A phenylalanine projects from a helix of the target, a DUF1798 family protein from Exiguobacterium. With nearby valines it forms a nonpolar patch bordered by glutamines and charged residues, and the binder, a 118-residue nanobody, sits across it. Every complex here is a computed model, and every binding outcome is a prediction rather than a measurement.

Target sequence: MTIEPLLQEIERIYQAGRNGQEYDFQTEVVPFVAKADTLIADWQQNAQNSPYLRPAMVESAVDQLKQLSVQAFQPKTSLKRFNETIKSVRYIDQLMQ

Starting nanobody: QVQLVETGGGLVQAGGSLRLSCATSGFGPNYLSKGWYRQAPGKERELVASIFSSGYLFYADSVKGRFTISRDNAKNTISLEMNSLKPDDTAVYYCNIAEAGDPGRTNWGQGTQVTVSS

Predicted complex (target, then binder):
């Protein structure tokens, strides 16, 4: 199981927000974070069984994914830090492939 | 049954500070977020600040840098520290909880009035 679809959706949301897209908190932000939490939990369950990932790497990636799912809707935050976090999680996900 | 009780509102001069508190009870362990909204007369209720169960914070642009949300899980409370208050912050402030199982369903308190005079 890969988390790449969630990462791509997070990137799309962040980029649209930087281009002026506004999001309603209750009807758009909250439902997305709820969906992301489910996907992250499913990914974690698979990643914990991988022979290629140490538990600390999995825990770090889960924390970063939870951060990104909220930060996607905060386009005034650092683009550099956002991209670095995306790359870090993407790398960890690719290691278990 | 979810119960929400807001306290701490009042009258304050522009530039002043207030701290709001909300006692929360009756929600399950699977909450998604807890937060503060406000509604001024003739306007729609708008988000002020929220804290997700993960600990991540979300602020409306209009209050960022001036307001701080916090939670005390042991006491089942959330607080809103409001600094550098402006007349535009005048509103009834509501606490709410979004539950993970039904994120579109929210629970509201009765609200607390904040009035900022110039």
């Amino acid at each position: 199981m890969t988390i790449e679809p969630l990462l791509q959706e997070i990137e799309r949301i962040y980029q649209a927000g930087r281009n002026g897209q506004e999001y309603d908190f209750q009807t758009e932000v909250v439902p997305f974070v709820a969906k992301a939490d489910t996907l992250i939990a499913d990914w974690q369950q698979n990643a914990q069984n991988s022979p290629y990932l140490r538990p600390a790497m999995v825990e770090s990636a889960v924390d970063q994914l939870k951060q990104l799912s909220v930060q996607a809707f905060q386009p005034k935050t650092s683009l550099k830090r956002f991209n670095e976090t995306i790359k870090s999680v993407r790398y960890i996900d690719q290691l278990m492939q | 049954q979810v119960q929400l009780v807001e306290t701490g509102g009042g009258l304050v001069q522009a530039g002043g500070s207030l701290r709001l508190s909300c006692a929360t009870s009756g929600f399950g362990p699977n909450y998604l977020s807890k937060g503060w909204y406000r509604q001024a007369p003739g306007k729609e209720r708008e988000l002020v600040a929220s804290i997700f169960s993960s600990g991540y914070l979300f602020y409306a642009d209009s209050v960022k840098g001036r307001f701080t949300i916090s939670r005390d899980n042991a006491k089942n409370t959330i607080s809103l520290e409001m600094n550098s208050l402006k007349p535009d912050d005048t509103a009834v402030y509501y606490c709410n909880i979004a539950e993970a199982g039904d994120p579109g369903r929210t629970n509201w308190g009765q609200g607390t009035q904040v009035t900022v005079s110039s």

Numbering runs sequentially along each chain, not by an antibody scheme. Each variant is built on the current lead, initially the starting nanobody.

The binder's Phe52, in CDR2, rests against target Phe25, Val33 and Val70, while its Ala98, in CDR3, grazes target Val30. True or false: with F52P+A98V, the nanobody no longer binds as well as the current lead.

Prediction: True, it binds far less well, and no reliable pose emerges. Proline removes an aromatic ring and constrains the backbone, a plausible cause, though the two replacements cannot be separated here.

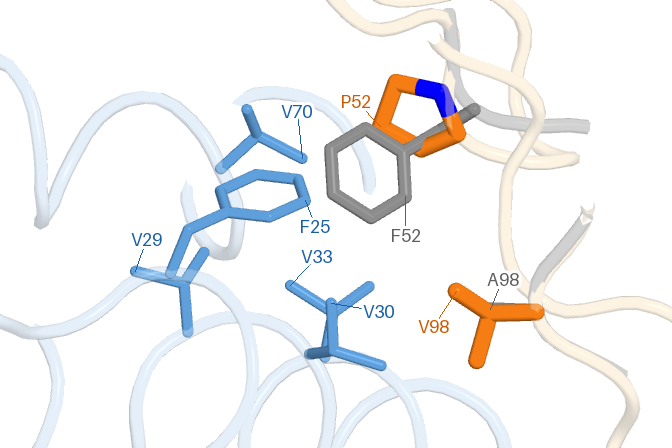
F52P+A98V overlaid on the earlier pose, with old side chains gray, new ones orange, and target residues, including Phe25, Val30 and Val70, blue. These views use one predicted model apiece and draw its polar contacts as dashes; some don't hold up in repeat predictions, and the text doesn't count them.

The binder's Phe58, in CDR2, lies against target Phe25, Val29, Phe73 and Gln74. How does F58H alter the interaction?

Prediction: It is greatly diminished, and the binder cannot be placed with confidence. Histidine's smaller, more polar ring probably suits these mostly nonpolar neighbours poorly.

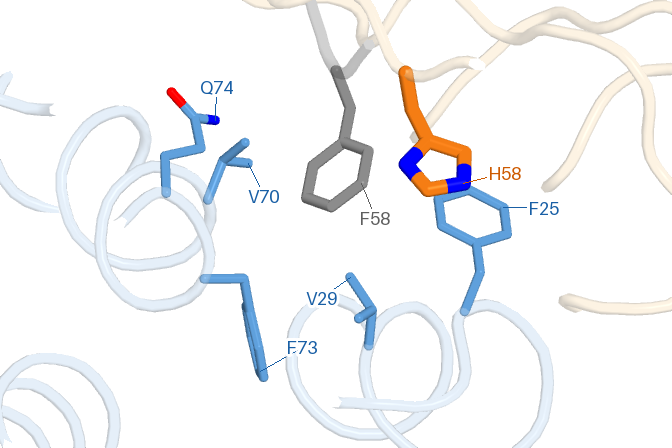
F58H beside target Phe25, Val29, Phe73 and Gln74.

Does F52M, replacing the binder's ring against target Phe25, Val33 and Val70, make binding better?

Prediction: No, binding is far worse, with no dependable pose. Methionine is nonpolar but flexible, which suggests that this position needs the ring's shape as well as its hydrophobicity.

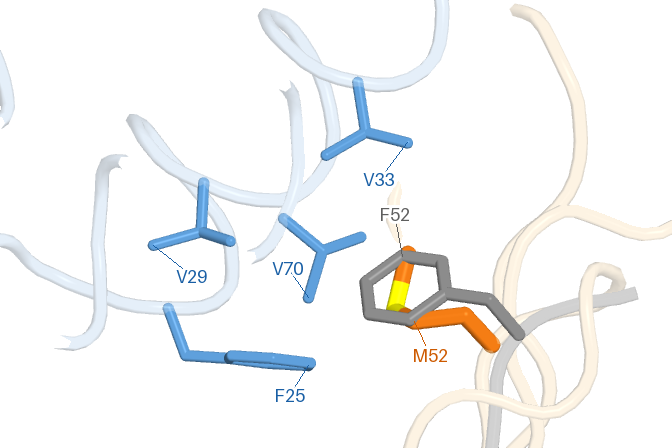
F52M among target Phe25, Val33 and Val70.

The binder's Tyr56, in CDR2, contacts target Lys66, Gln67 and Val70, and its Thr106, in CDR3, brushes target Gln26. Is Y56S+T106S an improvement over the current lead?

Prediction: No, it is a large step backward, leaving the pose uncertain. Losing tyrosine's broad surface seems the likelier cause, since Thr106 makes so little contact.

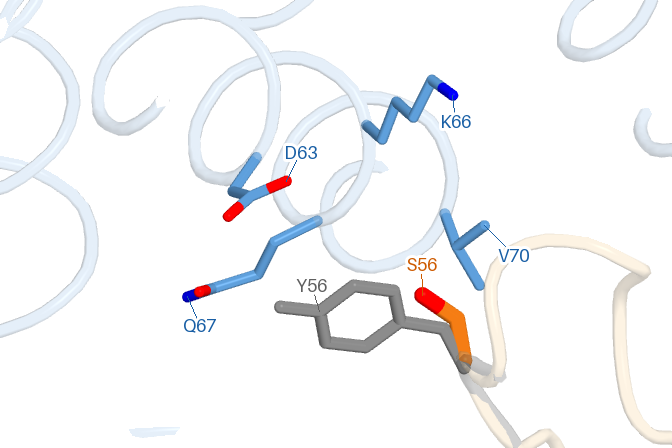
Y56S overlaid on the earlier pose near target Lys66, Gln67 and Val70.

Would T106V, at the binder's glancing contact with target Gln26, strengthen the grip?

Prediction: No, binding stays roughly where it was. Valine also just brushes Gln26, so threonine's hydroxyl appears dispensable. Elsewhere, binder Leu57 loses its backbone hydrogen bond to target Gln74, and binder Phe58 its packing with target Val29. The starting nanobody remains the current lead.

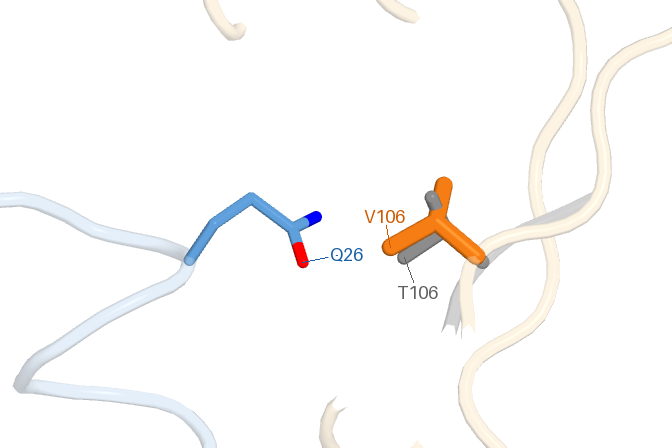
T106V next to target Gln26.

F58Y+A98I adds a hydroxyl to the binder's ring against target Phe25, Val29, Phe73 and Gln74, and enlarges the alanine that grazes target Val30. True or false: this variant no longer binds as well as the current lead.

Prediction: False, it binds better, and both replacements are carried forward. Binder Ile98 now packs against Val30, plausibly filling space that alanine leaves empty. Binder Tyr58 keeps the ring's contacts except Phe73, while framework Tyr37 loses its packing with target Gln26. This variant alone cannot show which replacement helps.

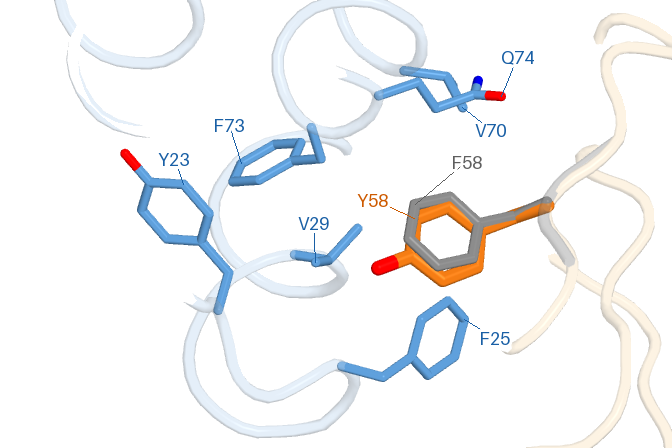
F58Y among target Phe25, Val29, Phe73 and Gln74.

The binder's Ser54, in CDR2, sits against target Lys66. How does S54K alter the interaction?

Prediction: It is sharply diminished, and no trustworthy pose is found. A long, positive side chain beside Lys66 may bring both charge repulsion and crowding.

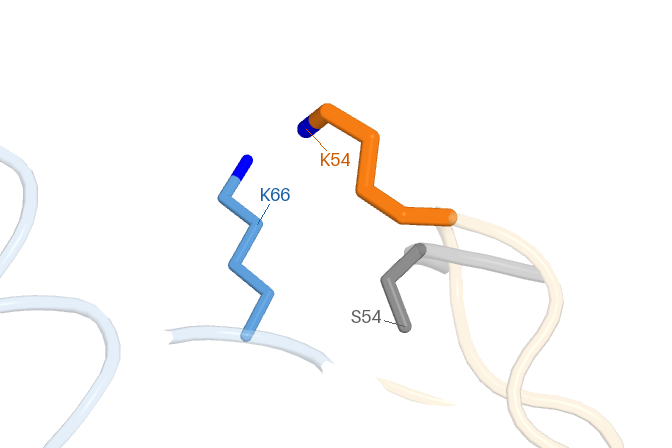
S54K overlaid on the earlier pose beside target Lys66.

In the current lead, Tyr56 leans on target Gln67. Does Y56R make binding better?

Prediction: No, binding is far worse. The pose shifts, with binder Arg56 forming a salt bridge to target Asp37 and hydrogen bonds to target Ser69 and the Lys66 backbone. Binder Ser54 also bonds to Asp37. However, binder Phe52 trades target Phe25 for Val30, binder Leu32 leaves target Val33, and binder Tyr37 loses its hydrogen bond to target Gln26. The new polar contacts apparently cannot repay the disrupted fit.

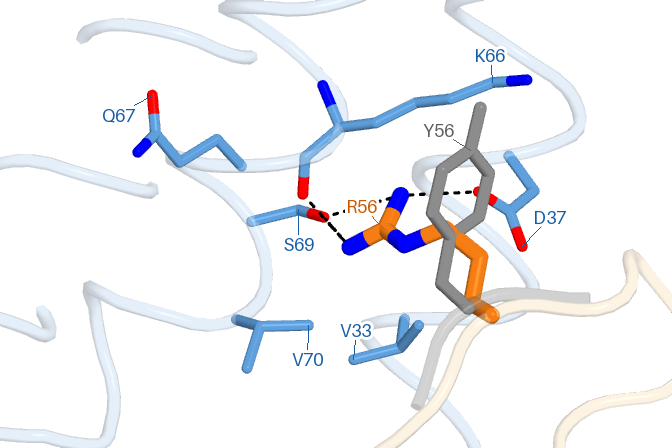
Y56R near target Asp37, Lys66 and Ser69, with the old binder overlaid on the new pose.

Binder Tyr56 contacts target Gln67, and its CDR2 neighbour Leu57 only skims target Val70 and Gln74. Is Y56K+L57I an improvement?

Prediction: No, it is a major setback, without a reliable pose. Exchanging the ring for a flexible, charged chain may again be responsible, although isoleucine's branching could contribute.

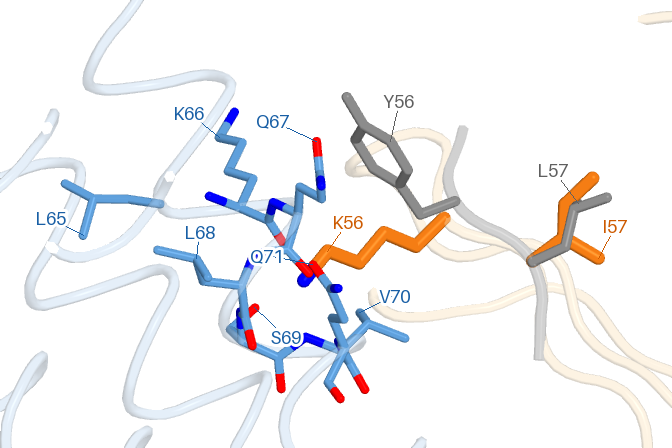
Y56K+L57I overlaid on the earlier pose near target Lys66, Gln67 and Val70.

The binder's Leu32, in CDR1, covers target Val30, Val33 and Ala34, while its Tyr58 meets target Phe25, Val29 and Gln74. Would L32R+Y58W strengthen the grip?

Prediction: No, it weakens the grip greatly. Tryptophan adds contacts with target Val70 and Phe73, but arginine loses Val33, and binder Pro103 loses Ala34. Placing a charge on nonpolar surface is a likely cost, though tryptophan's bulk may also hurt.

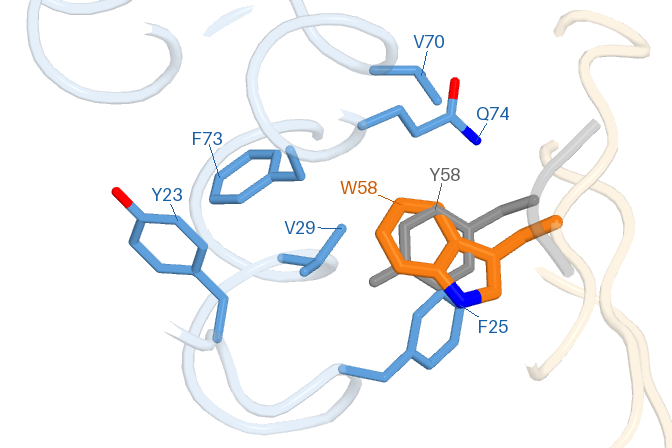
Y58W among target Phe25, Val29, Val70 and Phe73.

The binder's Pro103, in CDR3, rests on target Ala34, and its Tyr56 on target Gln67. True or false: with Y56T+P103Y, binding falls short of the current lead.

Prediction: True, by a wide margin, and the pose is unresolved. Threonine may cover too little surface, or tyrosine may be too bulky where proline fits.

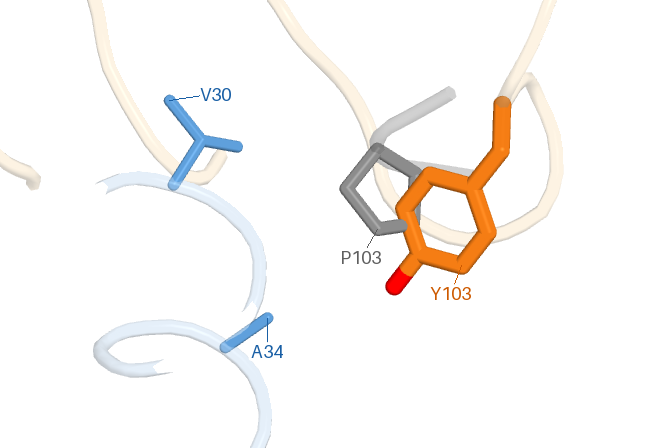
P103Y overlaid on the earlier pose beside target Val30 and Ala34.

Y58F removes the hydroxyl from the binder's ring against target Phe25, Val29 and Gln74. How does it alter the interaction?

Prediction: It leaves binding essentially unaltered, so the current lead keeps Tyr58. Phenylalanine also reaches target Val70 and Phe73, and binder Tyr56 gains a hydrogen bond to Gln74. Because this variant differs from the start only by A98I, the earlier gain probably comes from Ile98.

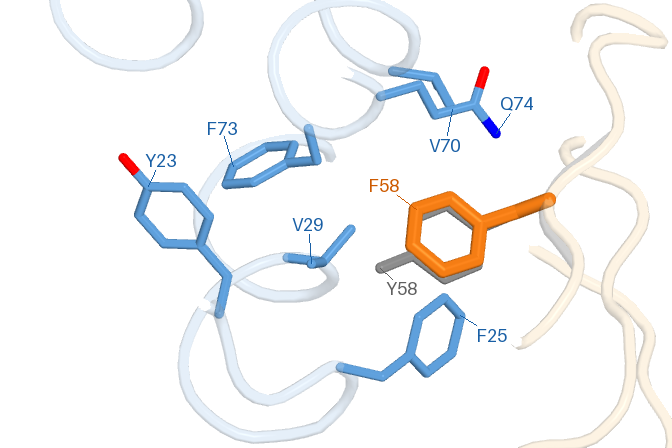
Y58F among target Phe25, Val70, Phe73 and Gln74.

Binder Leu32 touches target Val30, Val33 and Ala34, and binder Phe52 touches target Phe25, Val33 and Val70. Does L32V+F52G make binding better?

Prediction: No, binding is much worse, with no convincing placement. Shrinking both side chains probably leaves a gap over the nonpolar patch, and glycine may loosen CDR2.

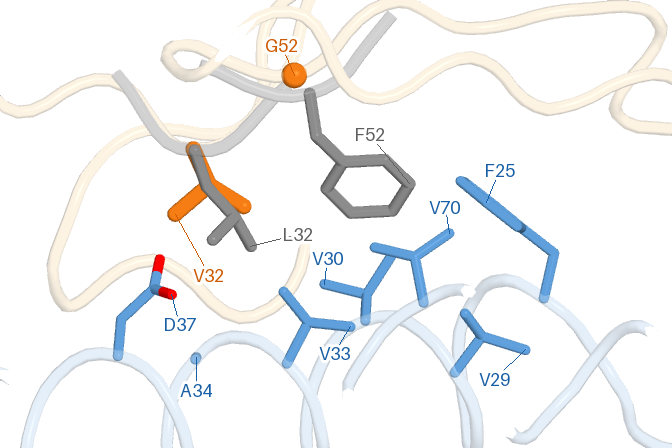
L32V+F52G overlaid on the earlier pose near target Phe25, Val30, Val33 and Val70.

In CDR2, Ser50 adjoins target Phe25 and Ser54 adjoins target Lys66. Is S50T+S54T an improvement over the current lead?

Prediction: No, it is a large step backward. Each threonine keeps its serine's partner, so the contacts do not explain the loss.

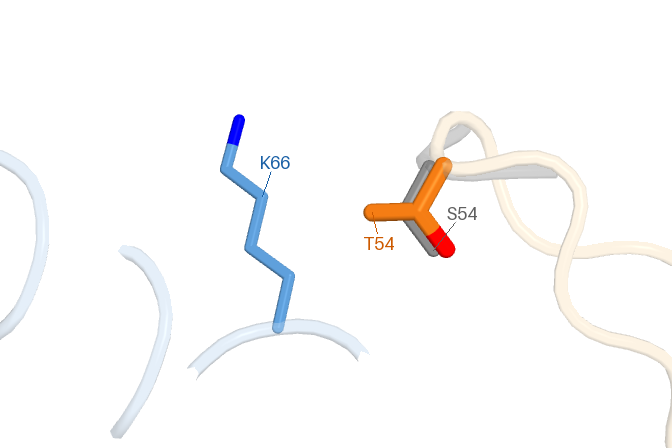
S54T beside target Lys66.

Binder Ser54 touches target Lys66, while binder Leu57 lightly meets target Val70 and Gln74. Would S54Y+L57S strengthen the grip?

Prediction: No, it weakens the grip. The new tyrosine keeps Lys66 and hydrogen-bonds to target Asp37, while the serine only grazes Gln74. Binder Tyr58 gains target Val70 and Phe73, but binder Leu32 loses target Val33. That loss, or the removal of Leu57, may outweigh the gains.

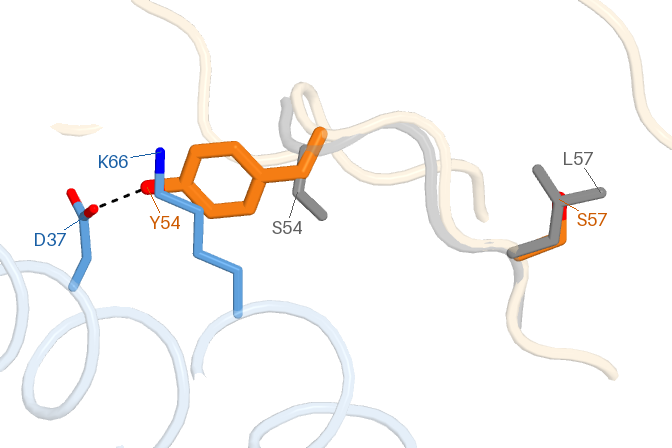
S54Y+L57S with target Asp37 and Lys66.

Binder Tyr56 lies against target Gln67, and binder Tyr58 against target Phe25, Val29 and Gln74. True or false: with Y56K+Y58R, the nanobody no longer binds as well as the current lead.

Prediction: True, it binds far less well and has no reliable pose. Flexible, positive chains are probably poor substitutes for rings on this largely uncharged surface.

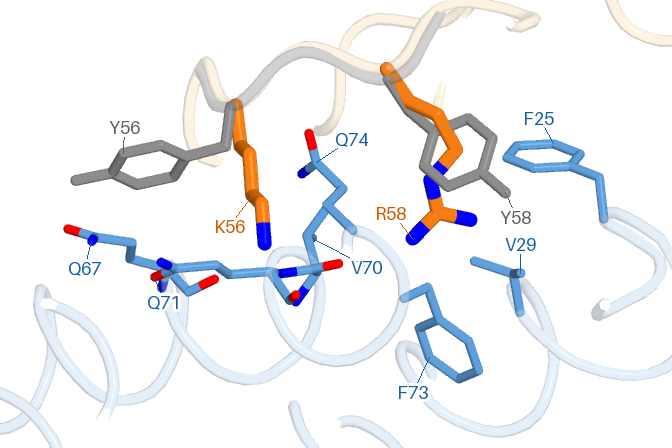
Y56K+Y58R overlaid on the earlier pose near target Phe25, Val29, Gln67 and Gln74.

The binder's Ser33, in CDR1, makes no consistent contact with the target. How does S33L alter the interaction?

Prediction: The interaction is enhanced, and the replacement is kept. Leucine reaches target Phe25, while binder Ser50 gives up that contact and binder Tyr37 regains packing with target Gln26. A larger nonpolar side chain probably encloses Phe25 more fully than serine can.

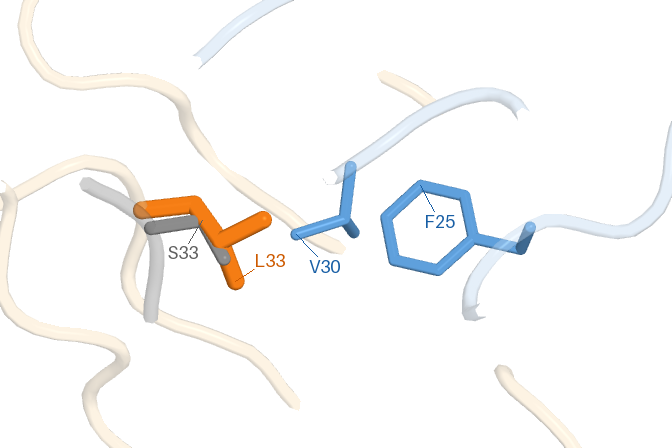
S33L beside target Phe25 and Val30.

The best design overall is S33L+F58Y+A98I. It is predicted to bind far better than the start, and its interface is modelled with confidence.

Final nanobody: QVQLVETGGGLVQAGGSLRLSCATSGFGPNYLLKGWYRQAPGKERELVASIFSSGYLYYADSVKGRFTISRDNAKNTISLEMNSLKPDDTAVYYCNIIEAGDPGRTNWGQGTQVTVSS

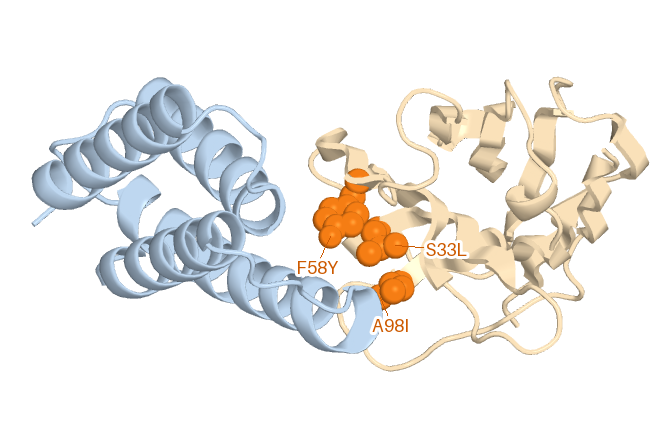
The final complex, with the target pale blue, the binder pale orange and the side chains of S33L+F58Y+A98I as orange spheres.

The predictions favor a binder that surrounds target Phe25 with nonpolar and aromatic side chains, here Leu33, Tyr37, Leu47, Phe52 and Tyr58. On the binder, position 52 does best with phenylalanine, and position 58 accepts phenylalanine or tyrosine. Tyrosine is preferred at binder position 56, where it spans target Gln67, Val70, Gln71 and Gln74. Binder Leu32, Ile98 and Pro103 together cover target Val30, Val33 and Ala34. The predicted gains come from giving small residues that scarcely reach the target, at binder positions 33 and 98, larger aliphatic side chains.

The predictions also favor keeping the CDR2 rings and Ser54, and avoiding positive charge at binder positions 54 and 56. Arginine at 32 or 58 and threonine at 50 are suspect too, though each appears only alongside another replacement. Extra polar bonds to target Asp37 look like a poor trade when they cost packing on the nonpolar patch.